Designing a minibinder against a SnoaL-like protein

A phenylalanine on one of the target's helices offers its ring to the first helix of a 63-residue minibinder. The target is a SnoaL-like domain-containing protein from Williamsia, possibly just one domain of it. Every structure here is a prediction, and every verdict on binding is computed from those structures rather than measured.

Target sequence: MHAFRSAVESNKVDDIASLLDEKVTFNSPVAFKSFEGRETVAFVLQTAFETFEDFEYVRELDSPLDGYTGLVFRAKVDGLDIEGCDFIHETPDRLIDEFTVMLRPMKATQAFAEKMGAKLPKK

Starting binder: GMSRKELEASFMRQFADIMADANKQDGGPPEKTRRFAELAKNAKNMSADEYSAEFRRIWKMDQ

This is the structural model for those sequences.
């Protein structure tokens, strides 16, 4: 099981920054432009987990030659069913340097993006 | 590391920039792109409530 998945399933989301490379990028499902930096990306991920309801990882896919792991999940946003995959790349030192989220379907993806953009992490 | 305020500002700026890029890529209204870019530039000087209200106003432009 990937360390990121273990942290999420153990309710240790506040500790995920230690899994990230200093120059990590987060690629959102709605644009090619990335969030950058360990602290900002950890904040983005924590905010995303606060936005998703009933979040559950349902499958783990591995690509060891590429250094990628795919974590398939199901959740809800504003009562809408949403599904997605976290594509995670690691450095040779086992730190996450790229985190890409892809989501389906369109309406739930748009609801997620709106809530993320209008939401401050402490609200 | 960054303070909570600095993290919030960084998030708000980067998110607004990302939405400007998405609207441009999707062929959305050029004014919507411009206003998201302006929101990103102004985010540091806005309260959370001001930012959220402006973000939602821009988000709904010509959907």
């Amino acid at each position: 099981m990937h360390a990121f998945r273990s942290a999420v399933e153990s309710n240790k989301v506040d500790d995920i920054a230690s899994l990230l490379d200093e120059k990590v990028t987060f690629n959102s499902p709605v644009a090619f432009k990335s969030f950058e930096g360990r602290e900002t990306v950890a904040f983005v991920l924590q905010t995303a987990f606060e936005t998703f309801e009933d979040f559950e990882y349902v499958r783990e896919l591995d690509s060891p030659l590429d250094g990628y792991t795919g974590l398939v999940f199901r959740a809800k946003v504003d009562g809408l069913d949403i599904e997605g995959c976290d594509f995670i790349h690691e450095t040779p030192d086992r730190l996450i340097d790229e985190f890409t989220v892809m989501l389906r379907p369109m309406k739930a993806t748009q609801a997620f993006a709106e809530k993320m953009g209008a939401k401050l992490p402490k609200k | 590391g960054m303070s909570r305020k600095e993290l919030e500002a960084s998030f708000m700026r980067q998110f607004a920039d990302i939405m400007a890029d998405a609207n441009k890529q999707d062929g959305g209204p050029p004014e919507k792109t411009r206003r998201f870019a302006e929101l990103a530039k102004n985010a540091k000087n806005m309260s959370a409530d001001e930012y959220s209200a402006e973000f939602r106003r821009i988000w709904k432009m010509d959907q």

That phenylalanine is F43. The binder's helix 1 runs past it and along the target loop carrying K33 and F35, while helix 3 lies against the target's E114 to L120 stretch. All substitutions are in the binder.

1. Helix 1 takes L to F at position 7, E to W at 8 and M to Y at 12. L7 touches the target's E39 and F43, E8 its F43, and M12 its L120. The variant ranks far better, and all three are kept. In a shifted pose, F7 adds the target's T40, W8 spans F43 and K123, and Y12 lies against P121 and hydrogen-bonds to its backbone. The rings probably cover more nonpolar surface, though none can be credited individually.

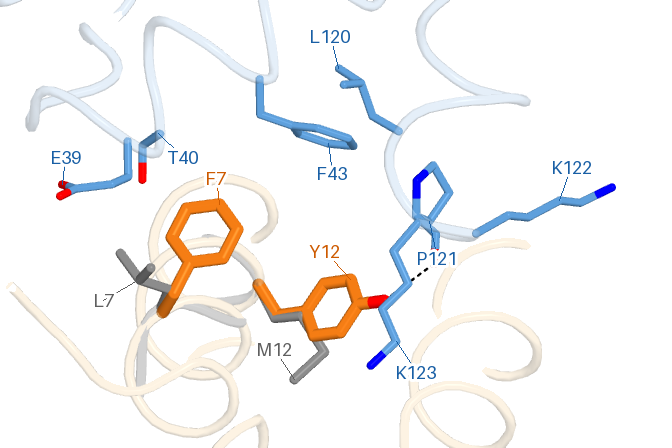
L to F at 7 and M to Y at 12 near the target's F43 and P121, with old side chains gray, new ones orange and target residues blue. Dashes in these pictures mark polar contacts in a single prediction; the text counts only contacts that most of the models share.

2. F to Q at position 55 replaces a helix 3 ring that now rests on the target's P121. The modelled interface deteriorates sharply, and no reliable pose emerges. Proline rings stack well against aromatic faces, and a flexible, polar amide is probably a poor substitute.

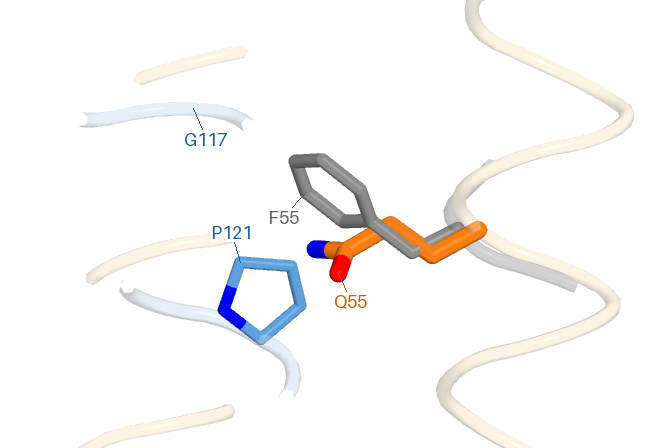
F to Q at 55, with the target's G117 and P121.

3. W to F at position 59 shrinks the helix 3 ring lying over the target's E114 and G117. Predicted binding is far weaker, with no dependable placement. Glycine leaves the helix surface open, and covering it may take the breadth of an indole.

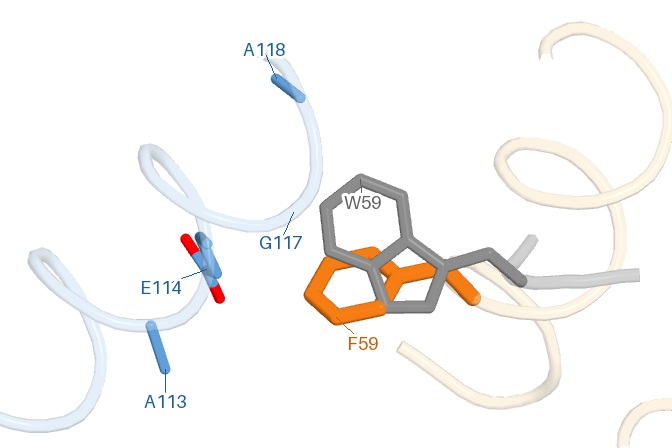
W to F at 59, with the target's E114, G117 and A118.

4. F to Y at position 55 adds a hydroxyl to the ring on the target's P121. This variant comes out far behind in the prediction and cannot be docked with any certainty. Since glutamine also fares badly, the position seems to need an entirely nonpolar side chain, beyond mere aromaticity.

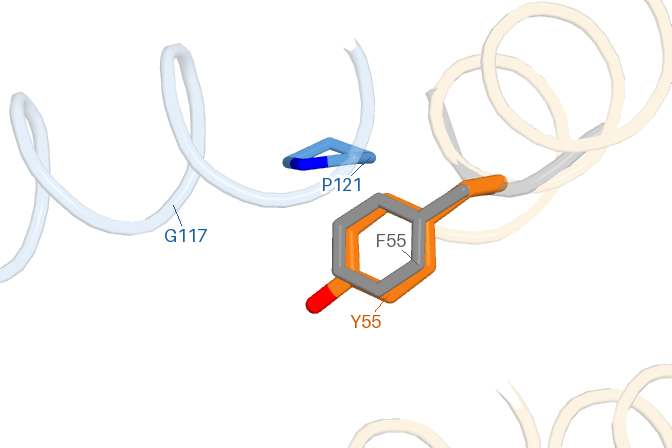
F to Y at 55, with the target's G117 and P121.

5. Y to W at position 51 enlarges another helix 3 ring touching the target's P121. The modelled interface improves, and W51 joins the best design so far. It still sits on P121, while the binder's A48 and D49 now reach the target's K122, D49 through a salt bridge. Some contacts of the binder's W8 and Y12 loosen. The larger ring may settle helix 3 more favorably against the target's tail.

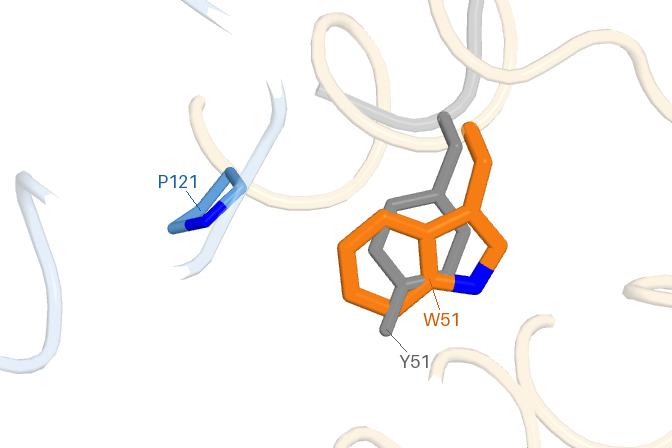
Y to W at 51, with the target's P121.

6. Y to M at position 12 restores the original residue, replacing a tyrosine that by now only grazes the target's L120, P121 and K122. The design ranks far worse. M12 makes no lasting contact, and the binder's A48 and D49 no longer lie against K122. The tyrosine may help organize this corner despite touching it so lightly.

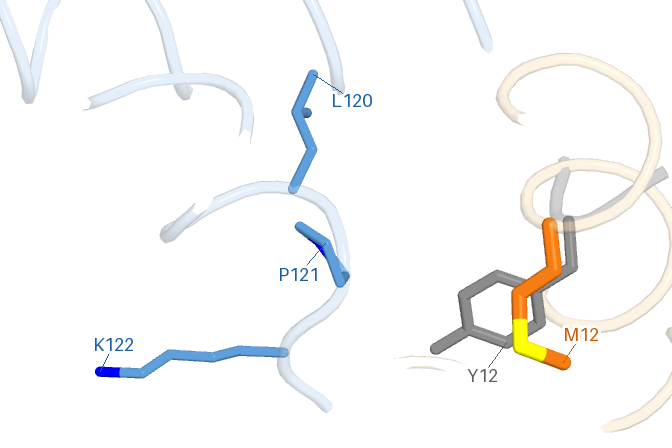
Y to M at 12, with the target's L120, P121 and K122.

7. This variant combines I to L at position 18, S to T at 52 and R to I at 56. I18, in helix 1, lies along the target's K33, S34 and F35. In helix 3, S52 touches the target's P121 and K122, and both S52 and R56 hydrogen-bond to the K122 backbone. It is predicted to bind far more weakly, without a trustworthy pose. Altered packing or lost hydrogen bonds could each be responsible.

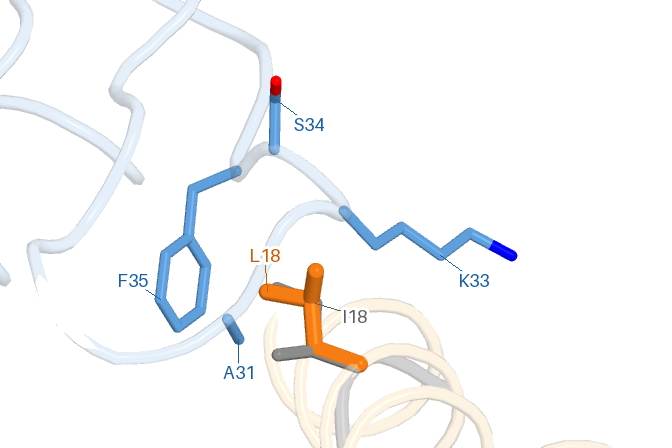
I to L at 18, with the target's K33, S34 and F35.

8. F to H at position 7 changes the ring against the target's E39, T40 and F43. The ranking is much worse, and the model finds no convincing arrangement. Smaller and more polar, histidine probably suits the target's phenyl ring and threonine methyl less well.

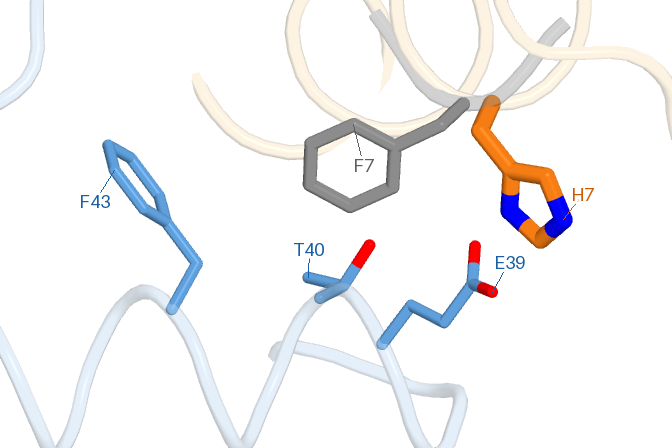
F to H at 7, with the target's E39, T40 and F43.

9. S to D at position 10 puts a charge on a helix 1 residue that just brushes the target's T40. The variant comes out ahead in the prediction, and D10 is carried forward. The aspartate also only skims T40, so the contacts do not explain the gain.

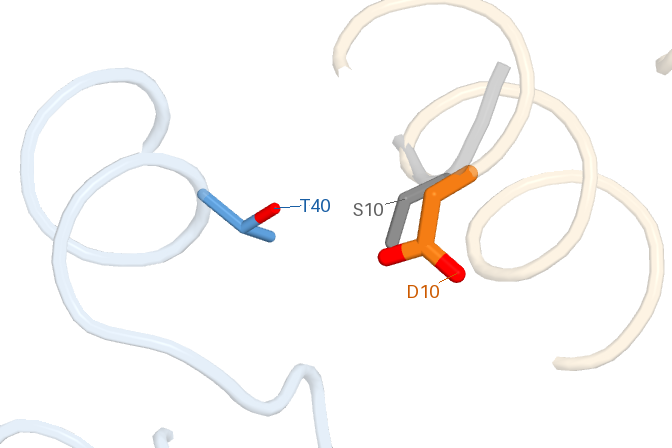
S to D at 10, with the target's T40.

10. F to L at position 7 comes with I to A at 18 and W to R at 59. F7 touches the target's E39 and T40, I18 its K33 to F35 loop, and W59 its E114, G117 and A118. The modelled interface deteriorates greatly, leaving no credible pose. Nonpolar bulk is lost at separate points along the interface, and the effects cannot be untangled.

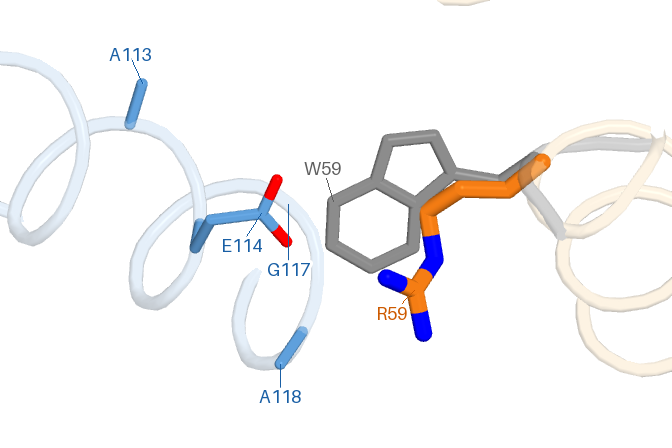
W to R at 59, with the target's E114, G117 and A118.

11. Here the substitutions are G to S at position 1, F to Y at 11 and F to Y at 55. G1 has no regular partner, F11 in helix 1 sits among the target's F35, T40, F43 and L120, and F55 rests on its P121. The variant falls far behind in the prediction, with its placement unresolved. Y55 has already done poorly alone, so this says little about the other two.

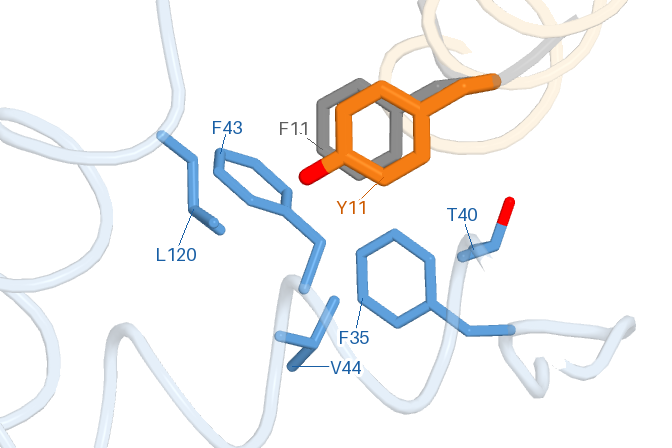
F to Y at 11, with the target's F35, T40, F43 and L120.

12. F to Y at position 11 now comes alone, in the pocket lined by the target's F35, T40, F43 and L120. Predicted binding is again far weaker, and no pose is reliable. The added hydroxyl is enough, presumably because this largely nonpolar pocket offers it little room or no good partner.

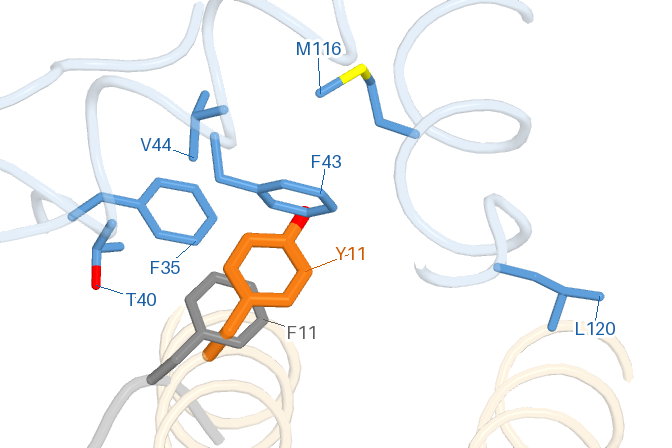
F to Y at 11, with the target's F35, F43, V44 and L120.

13. D to W at position 17 joins I to V at 18 and D to Q at 49. D17 touches the target's K33, I18 its K33 to F35 loop, and D49 forms the salt bridge with its K122. The design ranks far worse and has no well-defined pose. Removing acids beside target lysines is a plausible cause, but so is shortening I18.

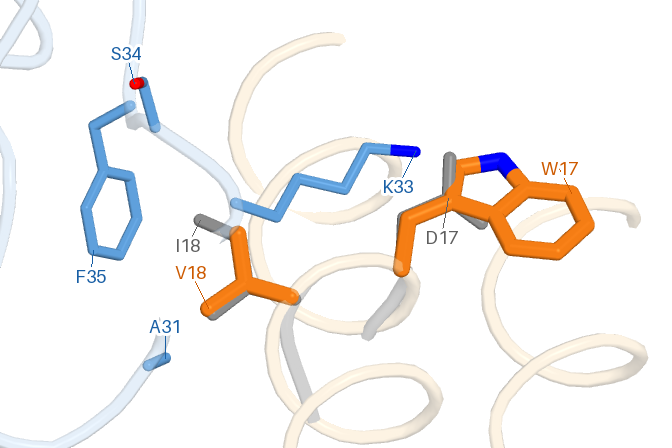
I to V at 18 and D to W at 17, with the target's K33, S34 and F35.

14. R to L at position 56 replaces the hydrogen-bond donor to the target's K122 backbone. The variant is predicted to bind more weakly. L56 merely brushes the target's G117, and the binder's D49 loses its salt bridge, although W8 and Y12 regain contacts with the target's tail. Arginine probably helps hold that tail, which a side chain with no donor cannot do in the same way.

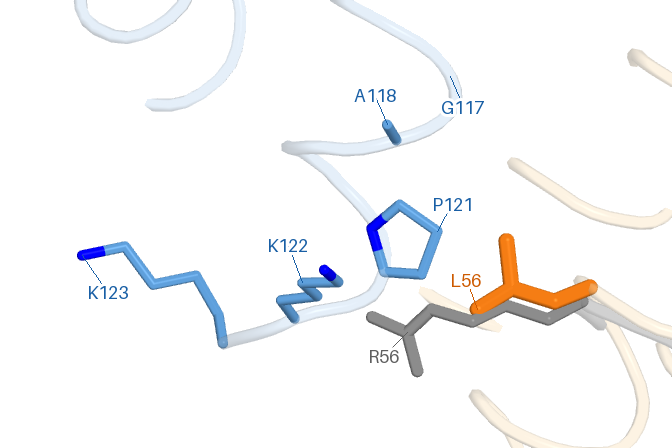
R to L at 56, with the target's G117 and K122.

15. Y to M at position 12 returns, this time with D10 present, while the tyrosine still lightly touches the target's L120 to K122. It ranks worse, by a smaller margin than before. M12 again finds no steady partner, and the binder's A48 again leaves K122 as other contacts rearrange. An indirect supporting role for tyrosine fits both results.

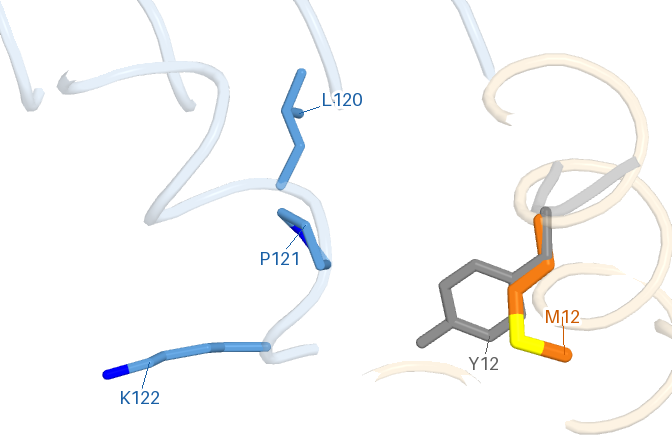
Y to M at 12, with the target's L120, P121 and K122.

16. G to S at position 1 and F to Y at 11 are paired with K to H at 60, in helix 3. Neither G1 nor K60 holds a target contact, while F11 occupies the pocket by the target's F35 and F43. The modelled interface deteriorates badly. In a shifted pose, Y11 keeps F35 and F43 but trades T40 and L120 for V44, and the binder's F15 leaves the target's L120 and P121. H60 hydrogen-bonds to the target's E114, evidently too little to offset a tyrosine already unfavorable by itself.

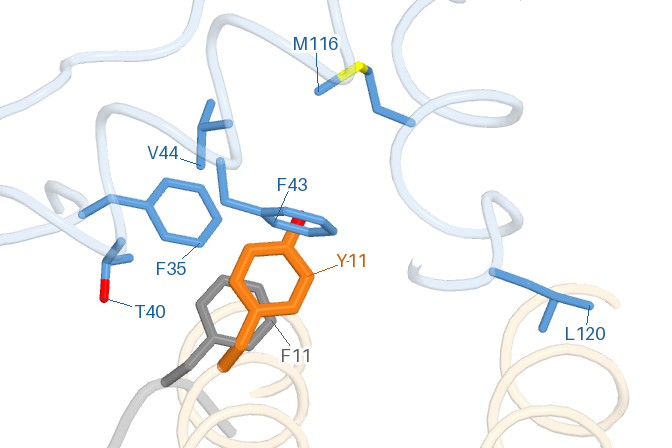
F to Y at 11, with the target's F35, F43 and V44.

17. F to H at position 11 places an imidazole where phenylalanine meets the target's F35, T40, F43 and L120. This comes out far behind in the prediction, with no secure docking. Together with tyrosine, it suggests that the pocket disfavors polar atoms whether the side chain grows or shrinks.

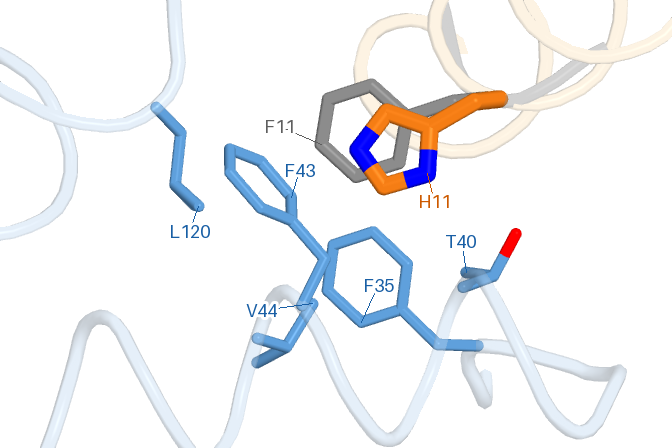
F to H at 11, with the target's F35, T40, F43 and L120.

The overall best is variant 9, carrying F7, W8, D10, Y12 and W51. It ranks far better than the start, and its predicted interface is well defined.

Final binder: GMSRKEFWADFYRQFADIMADANKQDGGPPEKTRRFAELAKNAKNMSADEWSAEFRRIWKMDQ

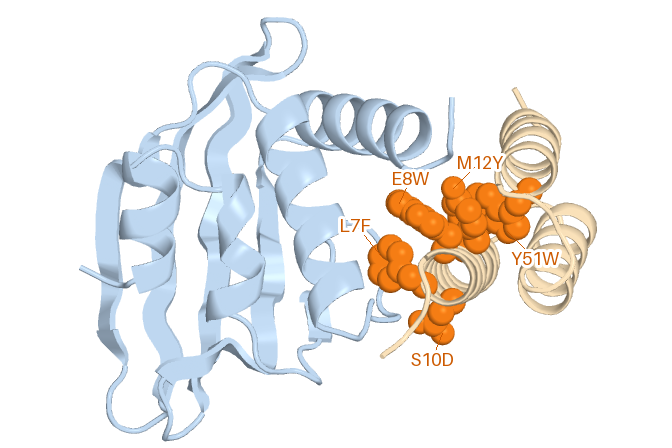
The final complex, with the target pale blue, the binder pale orange and side chains that differ from the start as orange spheres.

The predictions favor an aromatic core with polar contacts at its edges. On the binder's helix 1, they favor phenylalanine at 11 between the target's F35, F43 and L120, phenylalanine at 7 against its E39 and T40, and tyrosine over methionine at 12. Aspartate at 10 helps for unclear reasons. The binder's W8, F15 and I18 also carry the interface, though none is tested alone.

On helix 3, they favor tryptophan at 51 and phenylalanine at 55 against the target's P121, tryptophan at 59 over its G117, and arginine at 56 for its K122 backbone. The binder's D49 and S52 also hold K122, with their individual worth untested. The substitutions to avoid, on these predictions, are polar groups at 7, 11 or 55, even a single hydroxyl at the latter two, a smaller ring at 59, and loss of the donor at 56.